The binder covered a stretch of β-sheet on nuclear transport factor 2 from Rotaria, where leucine, isoleucine and phenylalanine side chains formed a hydrophobic patch bordered by polar and charged residues. Structures and effects on binding were all computed with a model, not measured.

Target sequence: MSVATNSSQAISLPSIEQLSHQFTEWFYTSWNTLTTFTSDHFFPDCQLTLIHENHRRVLGSYYVCDLLRSYVANQDLRFTPNIQSNKAQESKHGLVLLQMHGTIHQRGTCVGIFDQSFGLIRDPTHSNNYLIKFCFLNMQTQQSQQQQQQLISTNLPTPTYLVDIMQNYDQTVQQQIDSTDYIIDDGDDSD

Starting minibinder, 91 residues: MKKFNLEEDFEELKNFVKNVEDVDKRAYLYEVYLYLQREENEKGLKGIRELGKEFGFSDEQIEIVGKFFEAVVKGDEVEKVMSYLREFDKS

Predicted starting complex, target first:
Amino acid sequence: MSVATNSSQAISLPSIEQLSHQFTEWFYTSWNTLTTFTSDHFFPDCQLTLIHENHRRVLGSYYVCDLLRSYVANQDLRFTPNIQSNKAQESKHGLVLLQMHGTIHQRGTCVGIFDQSFGLIRDPTHSNNYLIKFCFLNMQTQQSQQQQQQLISTNLPTPTYLVDIMQNYDQTVQQQIDSTDYIIDDGDDSD
Amino acid sequence: MKKFNLEEDFEELKNFVKNVEDVDKRAYLYEVYLYLQREENEKGLKGIRELGKEFGFSDEQIEIVGKFFEAVVKGDEVEKVMSYLREFDKS
């Protein structure tokens, strides 16, 4: 809803579905082009849960944004949402729940699918803005499936450091939000 | 009966929560899940009780979610853990 209008705003509220479509268009356009996709759009302690990586948790606006940007920048992935699949609702607490799914492309070729869920909350200082409080991402690409198959086919157990990273990650990320990049330290924190 | 493990049973939990029709209950349960990933202790339990009051849930509803939280933390049987969710959904 634009604050610039002088009409009665109580009568002409935007629908939650219009908000959902505006957020979806902005989010995937800015993500896929890396243009306006910055940490400013994420809640300071935003949590991203990577379902496809054994529910790996990433905490903090900086780390969440950086990881999401890396899928586009480093892996050359593009995320195309299916707008008809979008489901959006606002709770009376003010949390907007948004869910969508779509396809993942690399150099014009479909390489997978994704499912993504958001919890959005209004920015108290910018009444027309929403911040991402949490996100769940489930990506299934051909590359990730091949990597999992290679680990299984070697008949070796999951590497111990991977398990230790996941267990220590939740504690380390909470401690490191204020000071350093946790990704490097998590690799060395095994027992 | 299989014991609940948050990492192994996450998909079942997530699928249940996303299909909860009451948006306030669904929003609360998503927040409770975030607490389970971050604060599997008494601080987390206190936090979800305070949050439940902010959502406007009754003391009885908050107690059911508290039992769910504790059952997950203890690694109770999957069916018992899920029964608390079903009880909350119906409340």

Helix 2 of the starting binder ran across this surface, from V23 and D24 beside the target's Q89, S91 and K92 to Q37 and R38 beside its R57. In between, binder Y30 rested on target L97, F134 and F136. Helix 1 brought F10 and K14 against target F136, and helix 3 met target H93. Each mutant was built on the current lead, the best design up to that point, and compared with it.

Modelling of E7D against the target placed it above the starting design. In helix 1, the glutamate had only grazed target N54 and H55, whereas the aspartate residue made a backbone hydrogen bond with H55. The binder shifted, bringing its K14 against target I51 and its A27 and E31 against target L95. The benefit may have come from this reseating as much as from the shorter acid itself. E7D became the current lead.

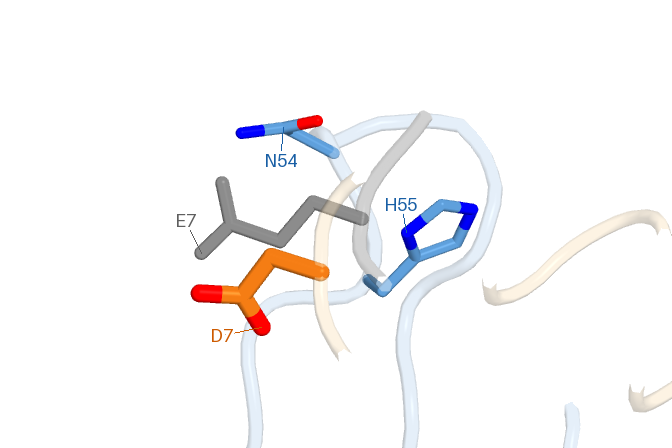
E7D near target N54 and H55, with the old side chain in gray, the new one in orange and target residues in blue. Here and below, any dashes link polar atoms that lie close in one sampled model; a bond that most other predictions lack is treated as absent in the text.

The binder with Y33K was a far weaker predicted hit than the current lead. The lysine, in helix 2, still lay against target F136 as the tyrosine had, but the pose moved. Binder Q37 gained a hydrogen bond to target Q47, while D7, K14 and V23 lost their respective contacts with target H55, I51 and E90. A charged amine was probably a poor neighbour for the hydrophobic patch.

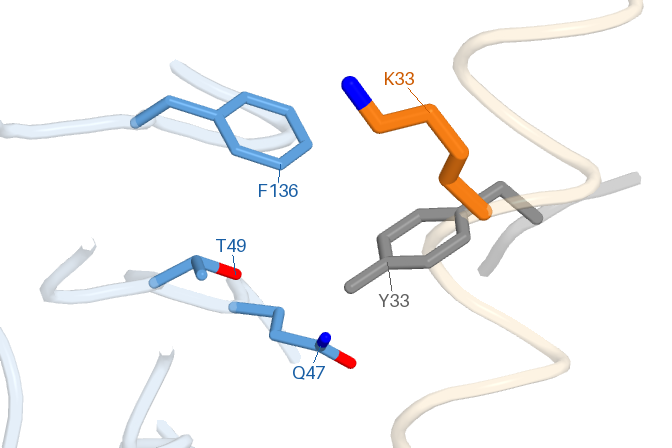
Y33K with target Q47, T49 and F136.

When the binder carried V23A, its predicted affinity fell steeply. Near the start of helix 2, valine had touched target Q89, E90 and S91, and alanine reached only Q89. Further along, binder E31 came away from target L95 and K133, although E21 and Q37 gained hydrogen bonds. A lone methyl group may have been too small to support this end of the helix.

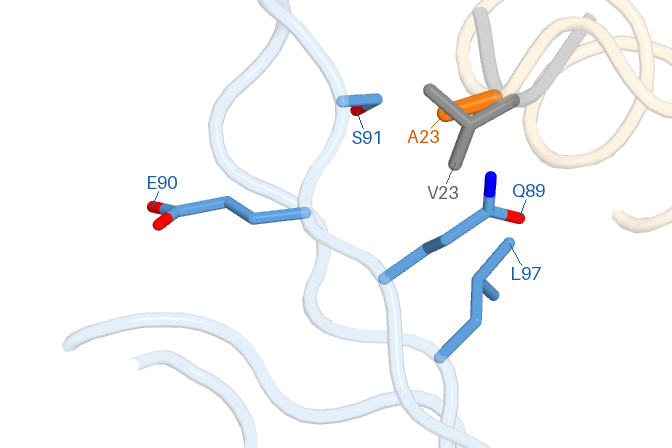
V23A with target Q89, E90, S91 and L97.

After F10V, the binder was expected to bind more loosely. The helix 1 phenylalanine had spanned target I51, H55 and F136, while valine kept only H55. With no other contacts changing, the simplest reading was that valine, although hydrophobic, lacked the reach of the ring.

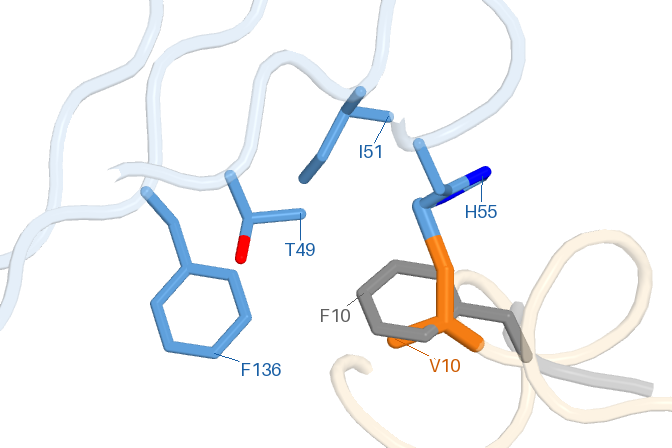
F10V among target T49, I51, H55 and F136.

Introduced together, R26A+Y30L were a major setback for predicted binding. In the current lead, R26 hydrogen-bonded to target Q89 and leaned on L97, and Y30, a turn further along helix 2, covered target L97, F134 and F136. The mutant could not be placed reliably on the target. Removing so much side chain from the middle of the interface was a plausible cause, but the loss could not be divided between the swaps.

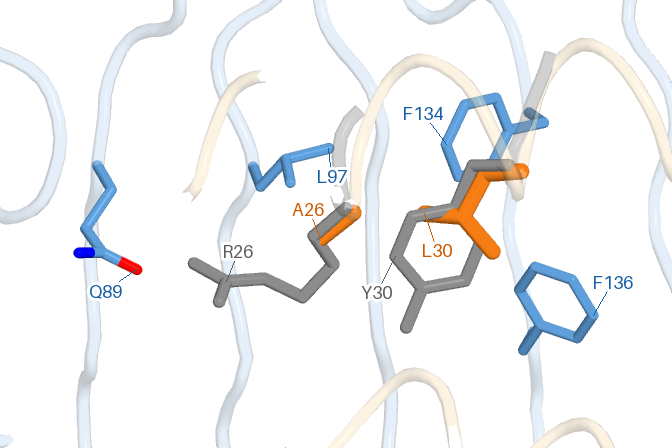
R26A+Y30L laid onto the earlier design's pose, with target Q89, L97, F134 and F136.

The calculation put F10S far below the current lead. Like valine, serine kept target H55 and gave up I51 and F136. This time the binder also moved: its D7 lost the backbone bond with target H55, its R26 left L97, and its Q37 traded a hydrogen bond to R57 for bonds to Q47 and T49. The order of phenylalanine, then valine, then serine suggested that both size and hydrophobicity mattered here.

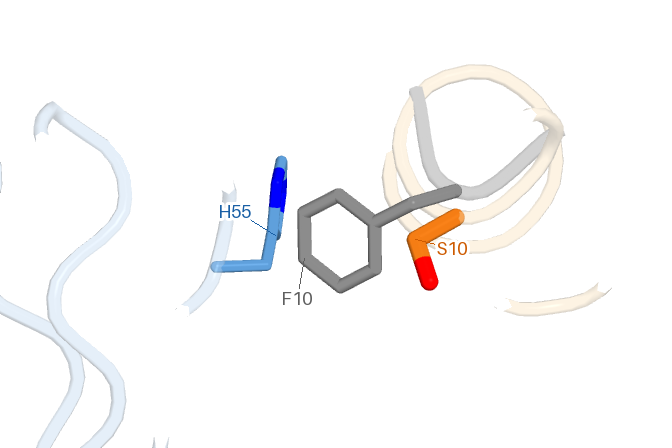
F10S beside target H55, with the old binder laid onto the new pose.

The mutant with V23L+D24Q came out as a much weaker computed hit. Binder V23 had fitted against target Q89, E90 and S91, while D24 had touched S91 and K92 and hydrogen-bonded to the K92 backbone. No dependable pose emerged, so the new contacts were unknown. Longer side chains may have fitted badly against this strand and loop, or the lost charge may have mattered, but neither swap was tested alone.

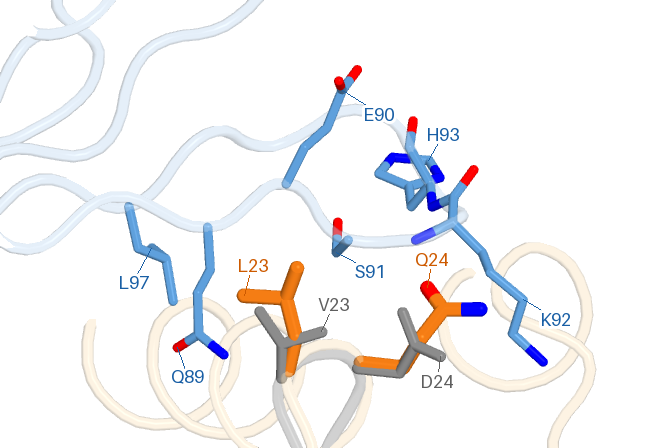
V23L+D24Q laid onto the earlier design's pose, with target Q89 through H93 and L97.

With D7H in the binder, modelled affinity fell. Histidine only brushed target N54 and H55, much as the original glutamate had, and the backbone hydrogen bond was gone. Binder Q37 also turned from target R57 to bond with Q47 and T49. Of the residues tried at position 7, the compact aspartate seemed to seat this part of helix 1 best.

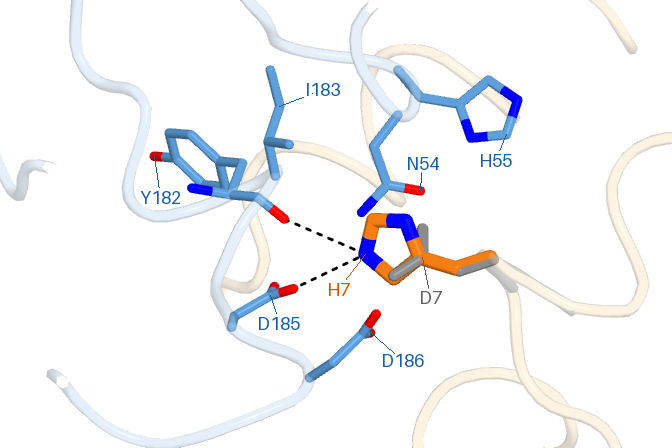
D7H with target N54, H55, Y182, I183, D185 and D186, the old binder laid onto the new pose.

After D24S, the binder was predicted to bind far more loosely. Aspartate had sat against target S91 and K92 and bonded to the K92 backbone, and with serine the complex had no trustworthy arrangement. Serine can form hydrogen bonds, but it is shorter and uncharged, so it may have failed to hold this lysine-bearing loop. Replacing D24 was thus enough for a large loss even with V23 intact.

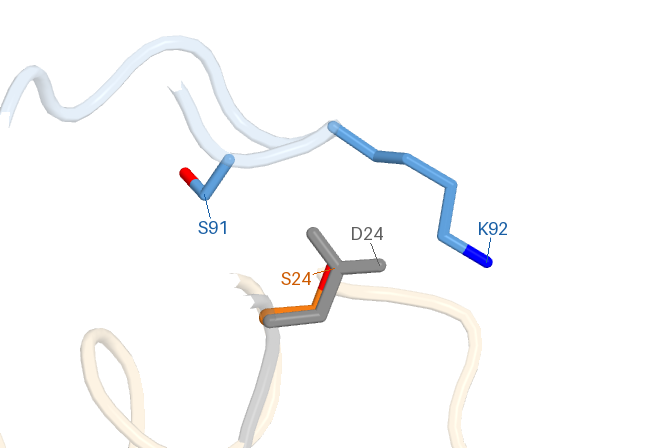
D24S laid onto the earlier design's pose, beside target S91 and K92.

Introduced into the current lead, Y33L was an improvement for computed binding. Leucine kept the tyrosine's contact with target F136. On helix 1, binder E11 now touched target I51 and hydrogen-bonded to N138, and binder K14 bonded to target S117. Some contacts went, including the backbone bond between D7 and target H55, which was therefore dispensable in this setting. Tyrosine, lysine and leucine all reached F136, so the advantage probably lay in presenting a compact, wholly nonpolar group. E7D+Y33L became the current lead.

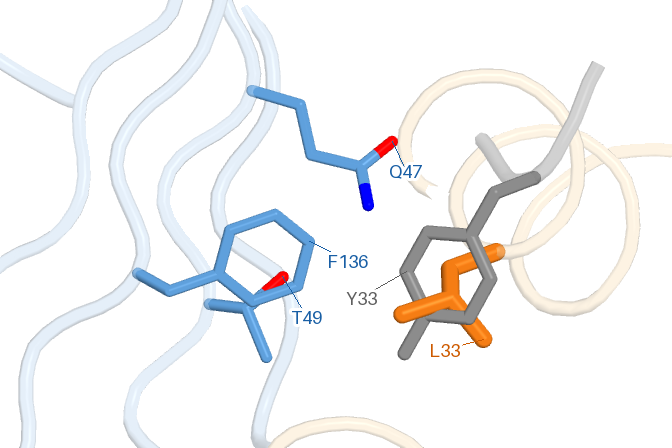
Y33L with target Q47, T49 and F136.

Evaluation of K14Y+E40R placed its predicted binding above that of the current lead. Binder K14 had lain against target I51 and F136, with a salt bridge to D115 and a hydrogen bond to S117. Tyrosine kept that packing, extended it to S117 and hydrogen-bonded to both D115 and S117. In a binder loop, E40 had made no lasting contact, and arginine just reached target D164. Target H55 also gained bonds with binder L6 and Q37 as D7 came away. The contacts pointed to the tyrosine, whose ring and hydroxyl suit a boundary between nonpolar and polar surface, but neither swap was isolated. Both were carried forward.

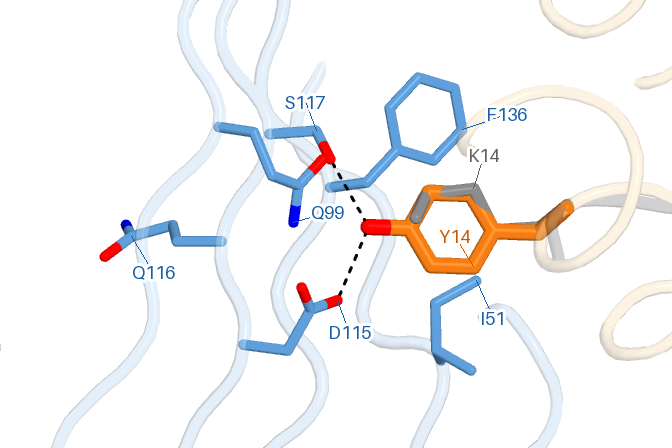
K14Y with target I51, D115, S117 and F136, the old binder laid onto the new pose.

The binder with K43R was modelled as a hit comparable to the current lead. Neither lysine nor arginine at this helix 3 position engaged the target consistently. Although the pose shifted, exchanging one positive side chain for another away from the interface appeared to matter little, and K43 stayed.

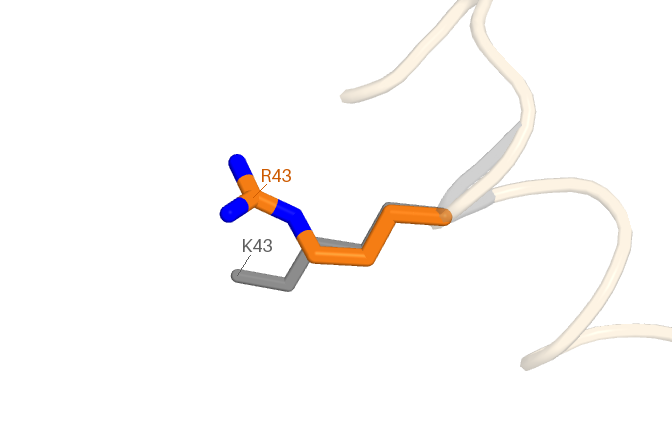
K43R with the old binder laid onto the new pose and no target residue near enough to draw.

Once the binder carried Y14F+A27I, its expected affinity dropped sharply. Phenylalanine retained target I51 and F136 but had no hydroxyl to bond with D115 and S117. In helix 2, A27 had touched only target L97, and isoleucine added S91 and L95. The pose moved, and binder Y30 gained a bond to target Q99, while L6 stopped packing against target H55 and V23 left E90 and S91. The missing hydroxyl, a bulky branch wedged under the helix, or both could have been responsible.

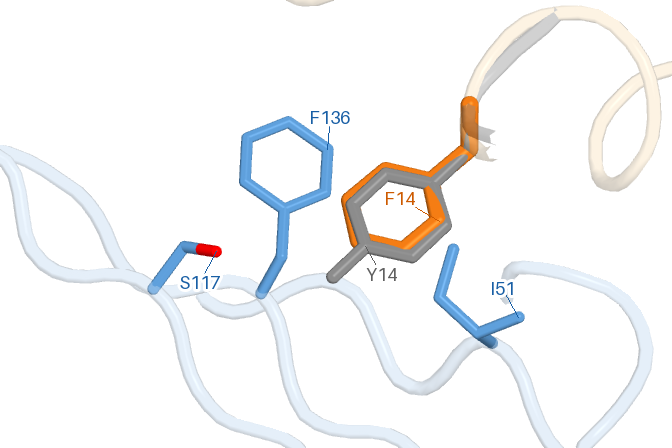
Y14F with target I51, S117 and F136, the old binder laid onto the new pose.

After R40K, the binder was predicted to bind about as before. The loop lost its glancing contact with target D164. Binder L6 no longer packed against target H55, and Q37 and E54 lost their hydrogen bonds to target H55 and H93. None of these appeared essential, and the result suggested that arginine offered nothing special over lysine here. The current lead kept R40.

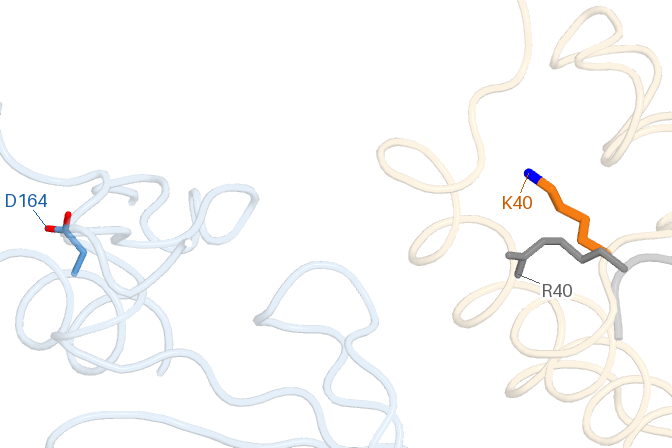
R40K near target D164.

Placed in the current lead, V23Q was a neutral change for modelled binding and was not kept. Valine had touched target Q89, E90, S91 and L97, whereas glutamine met only Q89, and binder E54 lost its bond to target H93. Alanine had also kept only Q89 yet fared far worse, so the contacts at this position did not explain the difference. Glutamine's greater size may have helped, or the swaps adopted since may have made the site more forgiving.

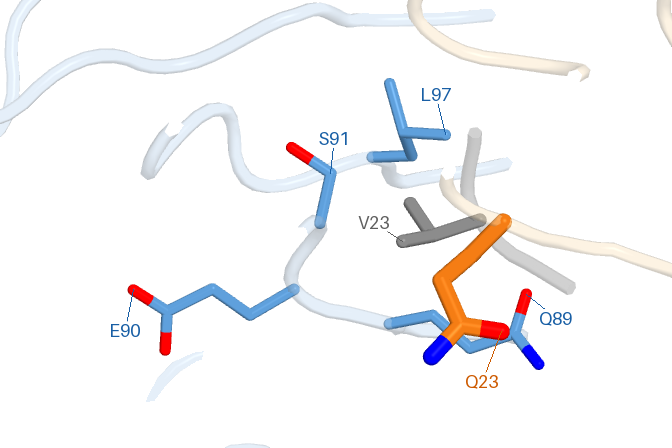
V23Q with target Q89, E90, S91 and L97.

The prediction for R26F placed it far below the current lead. Phenylalanine lay against target Q89, L97 and Q99 but could not replace the arginine's hydrogen bond to Q89. The binder shifted, drawing its D24 off target S91 and its A27 off L97, and new backbone bonds involving binder K18, E21 and E54 did not compensate. A bulky ring with no polar group seemed ill suited to this glutamine-lined edge of the patch.

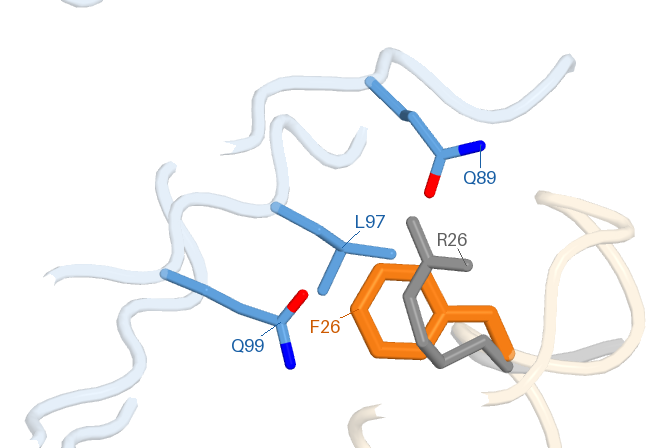
R26F with target Q89, L97 and Q99.

The binder with R26H was a predicted hit on a par with the current lead. Histidine preserved both the hydrogen bond to target Q89 and the contact with L97. Binder D24 left target S91 and formed a salt bridge with K92, and E54 switched to a backbone bond with target H93. Set beside R26F, this suggested that a ring was acceptable if it could hydrogen-bond, and that arginine's length and permanent charge were unnecessary. R26 was retained.

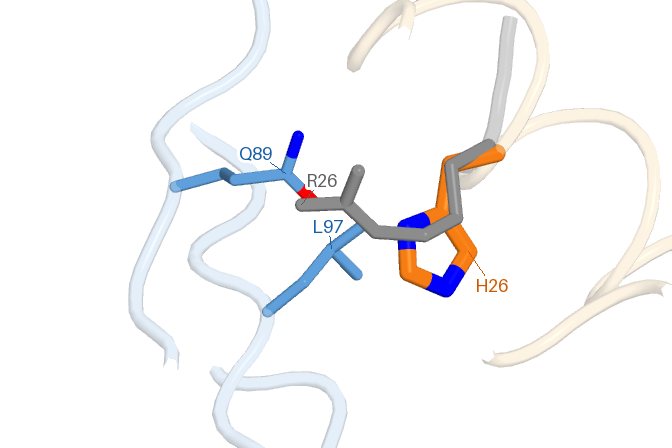
R26H with target Q89 and L97.

The best design in the series was E7D+K14Y+Y33L+E40R, whose predicted binding ranked far above that of the start.

Final sequence: MKKFNLDEDFEELYNFVKNVEDVDKRAYLYEVLLYLQRERNEKGLKGIRELGKEFGFSDEQIEIVGKFFEAVVKGDEVEKVMSYLREFDKS

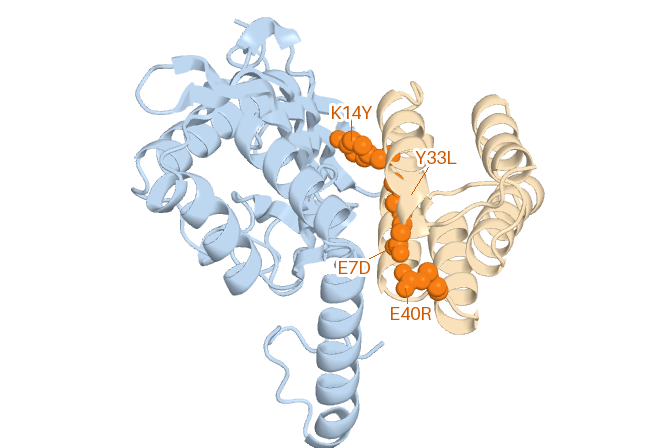
The whole final complex, with the target in pale blue, the binder in pale orange and side chains that differ from the start as orange spheres.

Overall, the predictions favored nonpolar cover for the target's I51, L97, F134 and F136. That meant a large hydrophobic side chain at binder position 10, where phenylalanine led, and a compact one at 33, where leucine did. Binder Y30, L34 and the small A27 completed the cover, although none was varied alone.

Around the patch, the predictions favored side chains that could both pack and hydrogen-bond: aspartate at 24 for the target's K92 loop, arginine or histidine at 26 for its Q89 and, on the evidence of paired swaps only, tyrosine at 14 for its D115 and S117. Aspartate was preferred at 7, position 23 accepted valine or glutamine, and positions 40 and 43 took lysine or arginine equally well. The choices to avoid were a small residue at 10, alanine at 23, serine at 24, phenylalanine at 26 and lysine at 33, along with the pairs R26A+Y30L, V23L+D24Q and Y14F+A27I.